# Designing a nanobody against an HPr family phosphocarrier protein

The target is an HPr family phosphocarrier protein from Succinivibrionaceae.

Target sequence: MLKFNYIITNKEGVHARPAGIIIKKASEFNSLVELFAKGQTVSLKGGIFALMGLGLRAGDELDLTFKGDDEQAAYDAVTALIKELL

Starting nanobody, numbered sequentially rather than by an antibody scheme: QVQLVESGGGLVQAGGSLTLSCVASGRLSSDYEMGWFRQAPGKEREFVAAINWSEGITNYADSVKGRFTISRDDAKNTVYLQMNSLKPEETAVYYCAAEDILKIGGRLRFTEYWGQGTQVTVSS

Predicted starting complex, target first:
């Protein structure tokens, strides 16, 4: 299991486009990809509305977990997108 | 153009149950998500539940987990929200939403649709 911590810097927060891009990338992998923020856990493998519904903004902290056979590939791809978009 | 039509709202006593329906008319792509948001008077619209089309993955707000169940009928482009053990604080207008995802020239296009809402009132 791999873990990633991040502080959002994007002033627009997590709106439909960045959420959808991250979700679609996570869906390419077999591993479970979960996001924890604001006391809630959201699966990134199909949760555009759930992710948007967290109301994440610049300065908010999120934690990701990656668990599965391809977890390193999922980690590399998803965290790169988070750093680019969020 | 897609239109979303909710039905099934109404008045129910605390502890009761309701089933909401949302029918998508028009053409959605083969890749979309549908779900429910709610807005109580004086509050921001909040996420309730969603289900994606491609894998059928469901997500729920923590406040409704174990009490609400989202499901879909793919042939009818319809989602259902079964709401059990309803609480007075769940009184709100419930909105159906869809996010339609198209891949055009290697890029993703996202189009968001909203229904007009259906009132759910939970009396104490």

Every structure and outcome here is a computed prediction, with nothing measured in a laboratory.

## CDR3 and the target helix around Arg17

What does Phe110Thr do in the binder's CDR3 loop, where the phenylalanine rests on target Arg17, Gly20 and Ile21?

It causes a large predicted loss against the parent, meaning the best design so far. Threonine only grazes target Ala16 and Arg17. A glycine leaves room on a helix surface for a flat ring, and threonine is probably too small to cover that patch.

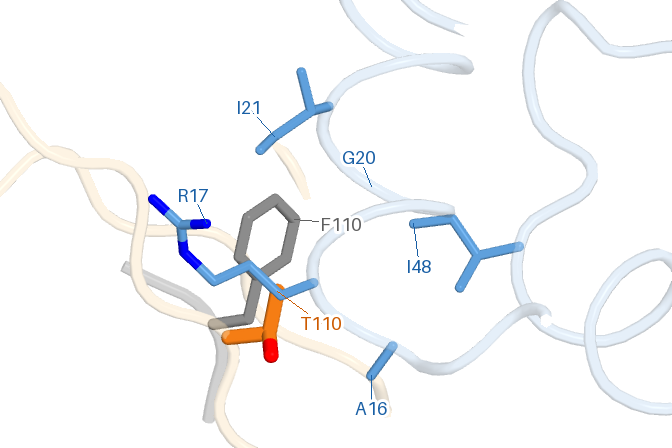
Phe110Thr is shown with target Ala16, Arg17, Gly20, Ile21 and Ile48, with the old side chain gray, the new one orange and target residues blue. Each close-up shows one of several predicted models, with close polar atoms joined by dashes; only those that persist from model to model count as bonds in the text.

Binder Arg107 lies near the like charge of target Arg17, while Leu108 hydrogen-bonds to that arginine through its backbone and touches target Lys24. How does Arg107Met/Leu108Met fare?

The prediction is essentially unchanged, and the parent stays. Met107 has no lasting contact, Met108 meets target Ile21 and Lys24, and binder Ile57 picks up target Gly46. Relief of charge repulsion may be offset by the lost hydrogen bond.

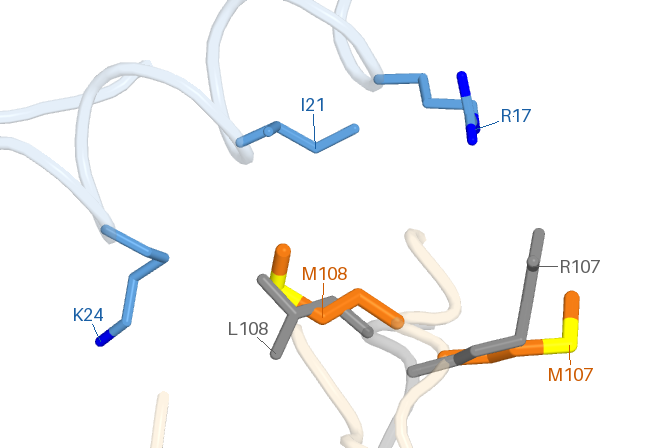
Arg107Met/Leu108Met is shown with target Arg17, Ile21 and Lys24.

What if Phe110Glu puts an acid in place of the ring lying on target Arg17, Gly20 and Ile21?

The predicted loss is large, and the binder can no longer be placed reliably. Although glutamate could in principle pair with arginine, this patch seems to need broad nonpolar cover.

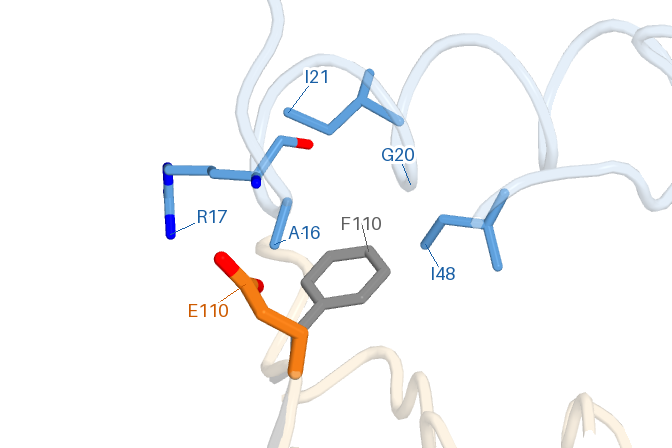
Phe110Glu appears beside target Ala16, Arg17, Gly20, Ile21 and Ile48.

## The CDRs around target Phe49 and Ala16

In CDR1, Glu33 touches target Gly47, Ile48 and Phe49, hydrogen-bonding to the backbone of the latter two. In CDR2, Asn59 bonds to the backbone of target Ser43 and touches target Ala50. What follows from Glu33Val/Asn59Arg?

A large predicted loss follows, with no dependable binding arrangement. Valine cannot make the glutamate's hydrogen bonds, and arginine may be too bulky, but the trial does not separate these possibilities.

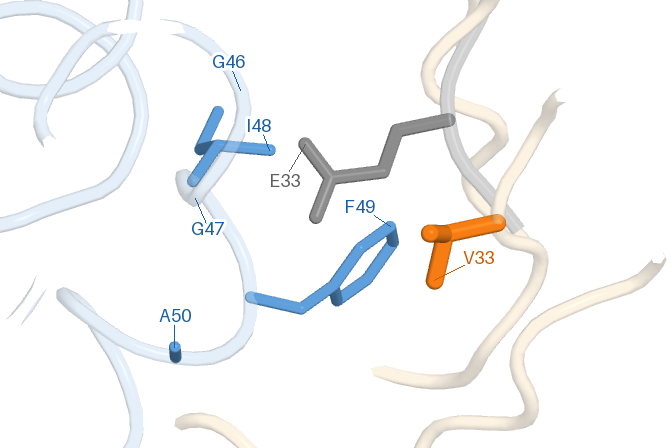
Glu33Val is shown with target residues Gly46 through Ala50.

Binder Met34 only brushes target Phe49, while Phe110 covers target Arg17, Gly20 and Ile21. What is the effect of Met34Gly/Phe110Tyr?

The pair gives a predicted loss. Gly34 still brushes Phe49, and Tyr110 keeps Arg17 and Gly20 but gives up Ile21. The added hydroxyl may suit the patch poorly, or glycine may loosen the nanobody's core.

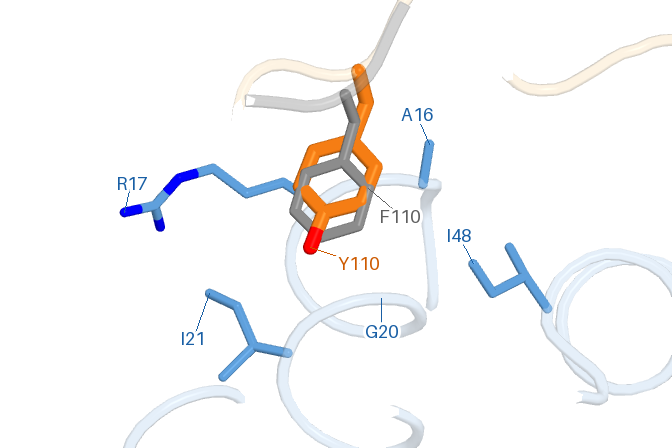
Phe110Tyr is drawn with target Ala16, Arg17, Gly20, Ile21 and Ile48.

In CDR3, Glu99 sits against target Ile48 and Phe49. How does Glu99Val compare with the parent?

It brings a predicted gain and becomes the new parent. Valine keeps both contacts and adds target Ala16. Binder Ile101 now reaches target Lys24, and Phe110 reaches target Ala16 and Ile48. A nonpolar side chain likely avoids the cost of burying a charge among greasy neighbours.

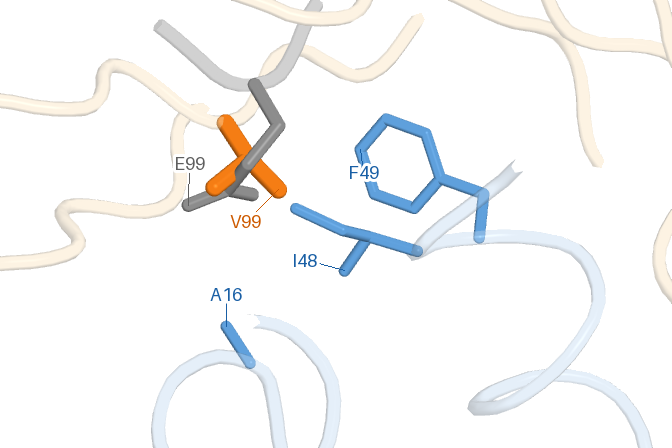
Glu99Val is shown with target Ala16, Ile48 and Phe49.

Binder Val99 now touches target Ala16, Ile48 and Phe49, whereas Arg109 has no regular partner. What does Val99Ala/Arg109Pro do?

It produces a large predicted loss, and the binder shifts position. Ala99 retains only Phe49, while Pro109 lands on target Gly20, Ile21 and Lys24, with a backbone hydrogen bond to the lysine. Binder Arg107 and Leu108 make new contacts with target Arg17, but Phe110 loses Arg17 and Ile21, and Ile101 loses Lys24. Proline may reshape the loop, alanine may leave a gap, or both.

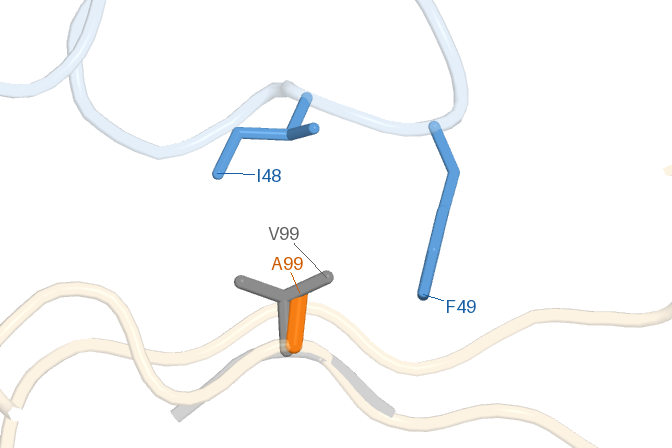
Val99Ala is shown with target Ile48 and Phe49, the old binder overlaid on the new pose.

At the base of CDR3, Ala97 contacts target Phe49 and Ala98 scarcely reaches it. What comes of Ala97Met/Ala98Thr?

The result is a predicted loss, even though Met97 keeps Phe49 and adds target Met52. Thr98 remains marginal. The contacts do not explain the result, though either larger residue could crowd the loop's base.

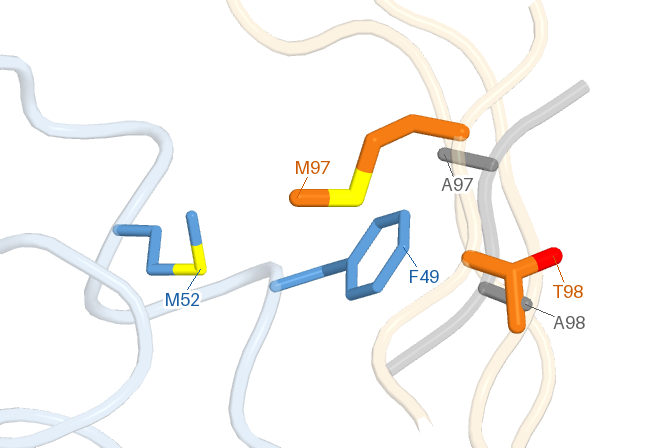
Ala97Met/Ala98Thr appears with target Phe49 and Met52.

## CDR2 and the end of CDR3

In the parent's CDR2, Asn52 has no persistent contact and Ile57 leans on target Gly46. How does Asn52Gln/Ile57Val turn out?

There is no clear predicted change, so the parent is kept. Gln52 just brushes Gly46, and the shorter Val57 loses its hold there, suggesting that this contact contributes little.

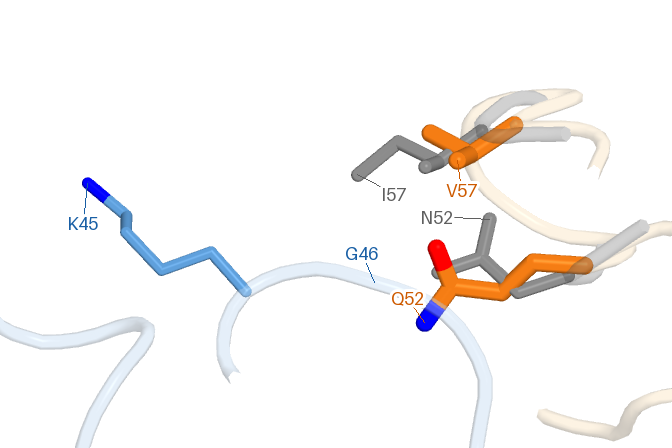
Asn52Gln/Ile57Val is shown with target Lys45 and Gly46.

Near the end of CDR3, Glu112 touches target Ala16 and hydrogen-bonds to its backbone. What happens with Glu112Ile?

The prediction stays about level, and the mutation is not carried forward. Isoleucine contacts target Ala16 and Met52, while binder Glu33, Val99 and Phe110 lose target Gly47, Ala16 and Ile48, respectively. New nonpolar contact may balance these losses and the missing hydrogen bond.

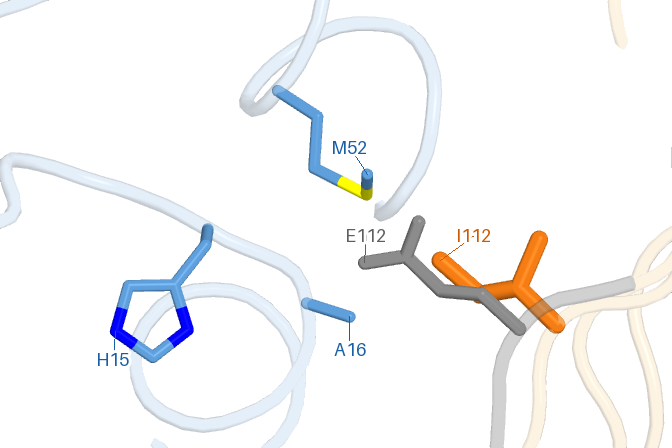
Glu112Ile is drawn with target His15, Ala16 and Met52.

Binder Ile57 touches target Gly46, and Asn59 touches target Ala50. What is the outcome of Ile57Leu/Asn59Thr?

This trial yields a predicted gain, and both mutations join Glu99Val in the parent. Leu57 stays on Gly46, while Thr59 only skims target Gly46, Gly47 and Ala50. The contacts offer no clear explanation, though the pair may fit this glycine-rich loop more comfortably.

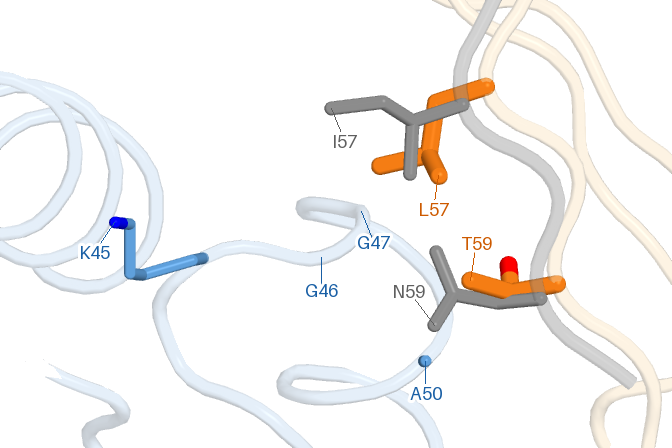
Ile57Leu/Asn59Thr is shown with target Lys45, Gly46, Gly47 and Ala50.

The binder's own Ala50, in CDR2, lies against target Phe49, which Ala98 hardly reaches. How does Ala50Trp/Ala98Val fare?

It suffers a large predicted loss. Trp50 contacts target Gly47 and Phe49, and Val98 stays peripheral. Binder Phe37 and Phe47 gain target Gly53, and Glu112 gains target Met52. However, binder Glu33 loses its packing and hydrogen bond with Phe49, and Leu57 leaves target Gly46. The bulky indole plausibly displaces Phe49 in its pocket, although valine may contribute.

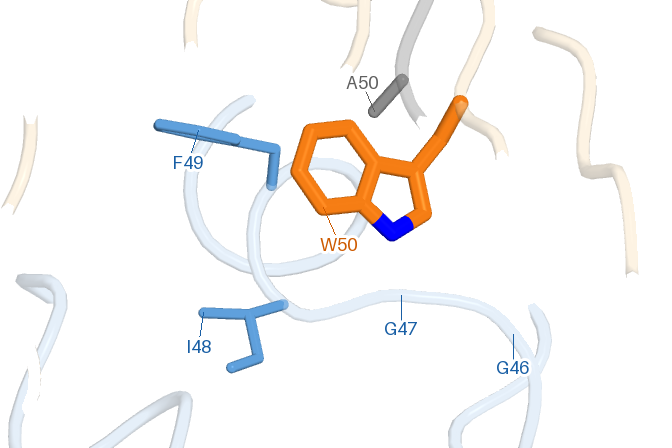
Ala50Trp appears with target Gly46, Gly47, Ile48 and Phe49.

## The CDR loops, from target Lys24 to Gly46

In the current parent, Phe110 spans target Ala16, Arg17, Gly20, Ile21 and Ile48. What does Phe110Gln do?

It leads to a predicted loss, with glutamine finding no stable contact. Binder Ile104 takes up target Gly20 and Ile21, and the Gly106 backbone bonds to target Arg17, but Asp31 and Ile101 both lose target Lys24. As with threonine and glutamate, a polar side chain seems a poor substitute for the ring.

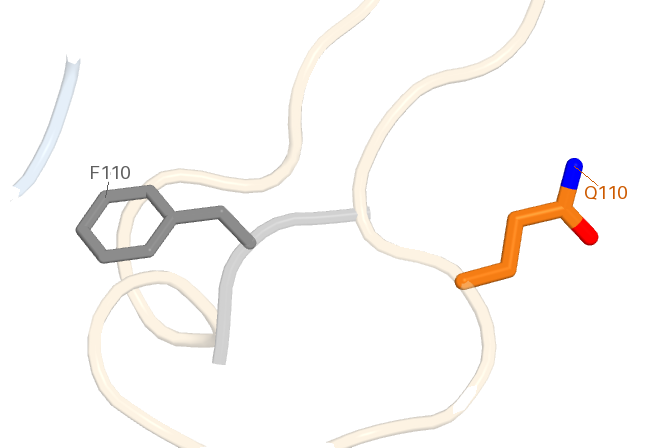
Phe110Gln is shown with the old binder overlaid on the new pose and no target residue near enough to draw.

Neither Trp53 in CDR2 nor Leu102 in CDR3 contacts the target consistently. What results from Trp53Ser/Leu102Pro?

A predicted gain results, and both mutations enter the parent. Neither new residue holds a target contact, and binder Phe110 loses target Ile48, so contacts do not account for it. Proline might stiffen CDR3 usefully, or removing tryptophan might let CDR2 settle.

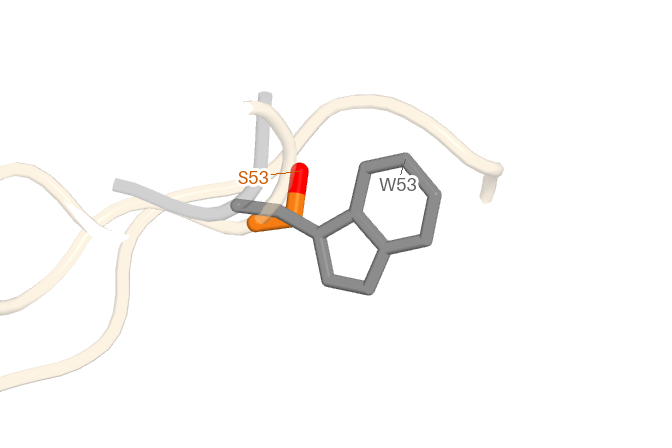
Trp53Ser is shown with no target residue within drawing range.

Binder Glu33 touches target Gly47, Ile48 and Phe49 and bonds to the backbone there, while Ile101 rests on target Lys24. What about Glu33Gln/Ile101Ser?

The predicted loss is large. Gln33 preserves the backbone hydrogen bonds but no longer packs against Ile48, and Ser101 lets go of the target. Either the glutamate's charge or isoleucine's cover of the lysine's hydrocarbon stem could be what is missed.

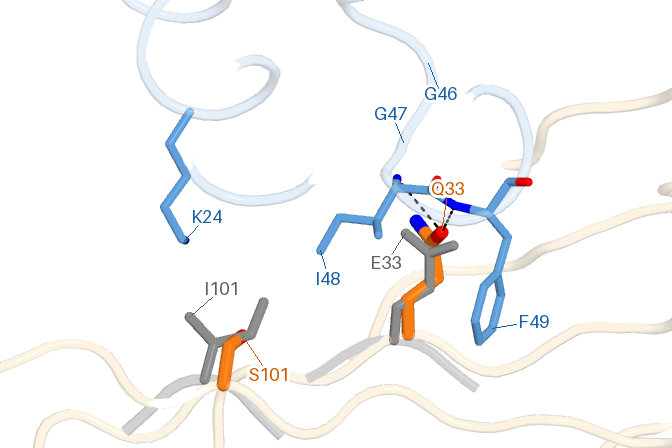
Glu33Gln/Ile101Ser is drawn with target Lys24 and Gly46 through Phe49.

In CDR1, Gly35 lies at the edge of contact with target Phe49, and in CDR2, Leu57 touches target Gly46. How does Gly35Lys/Leu57Phe compare?

It gives a large predicted loss, leaving the binder's placement uncertain. A long, charged lysine probably intrudes on the space for Phe49, though the new ring at position 57 cannot be ruled out as a cause.

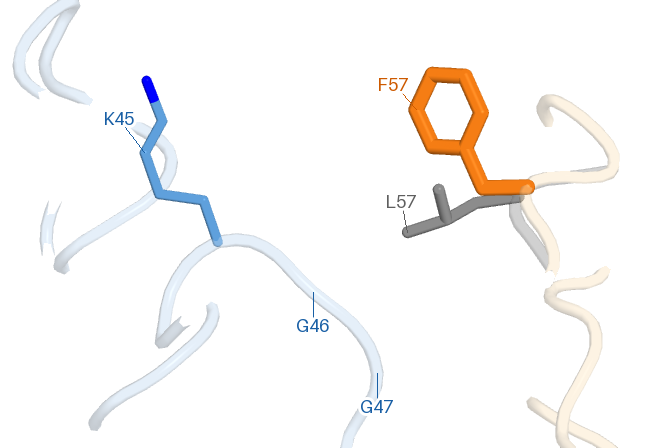
Leu57Phe is shown with target Lys45, Gly46 and Gly47, the variant overlaid on the parent's pose.

## The whole interface

The best design carries Trp53Ser/Ile57Leu/Asn59Thr/Glu99Val/Leu102Pro. It shows a large predicted gain over the start, and its interface is confidently modelled.

Final sequence: QVQLVESGGGLVQAGGSLTLSCVASGRLSSDYEMGWFRQAPGKEREFVAAINSSEGLTTYADSVKGRFTISRDDAKNTVYLQMNSLKPEETAVYYCAAVDIPKIGGRLRFTEYWGQGTQVTVSS

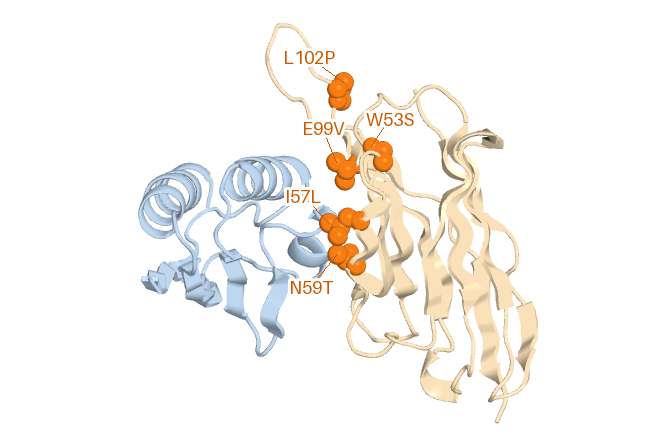
The final complex is shown with the target pale blue, the binder pale orange and side chains that differ from the start as orange spheres.

The predictions favor a nonpolar pocket around target Phe49, lined by binder Phe37, Phe47, Ala50, Ala97 and Val99. At position 99, valine is preferred to glutamate, the only gain traced to a single mutation. Beside the pocket, they favor keeping binder Glu33, which hydrogen-bonds to the backbone of target Ile48 and Phe49.

Over target Ala16, Arg17, Gly20 and Ile21, they favor phenylalanine at binder position 110. Target Lys24 is met by a salt bridge from Asp31 and nonpolar contacts from Ile101 and Leu108. Binder Glu44 pairs with target Arg57, though neither salt bridge is tested directly. Binder position 112 accepts glutamate or isoleucine, while Leu57 with Thr59, and Ser53 with Pro102, are supported only as pairs.

The clearest thing to avoid is a small or polar replacement for binder Phe110. Paired mutations also argue, less directly, against enlarging binder positions 35, 50, 97 and 98, shrinking Val99 or Ile101, replacing Glu33, or placing proline at 109.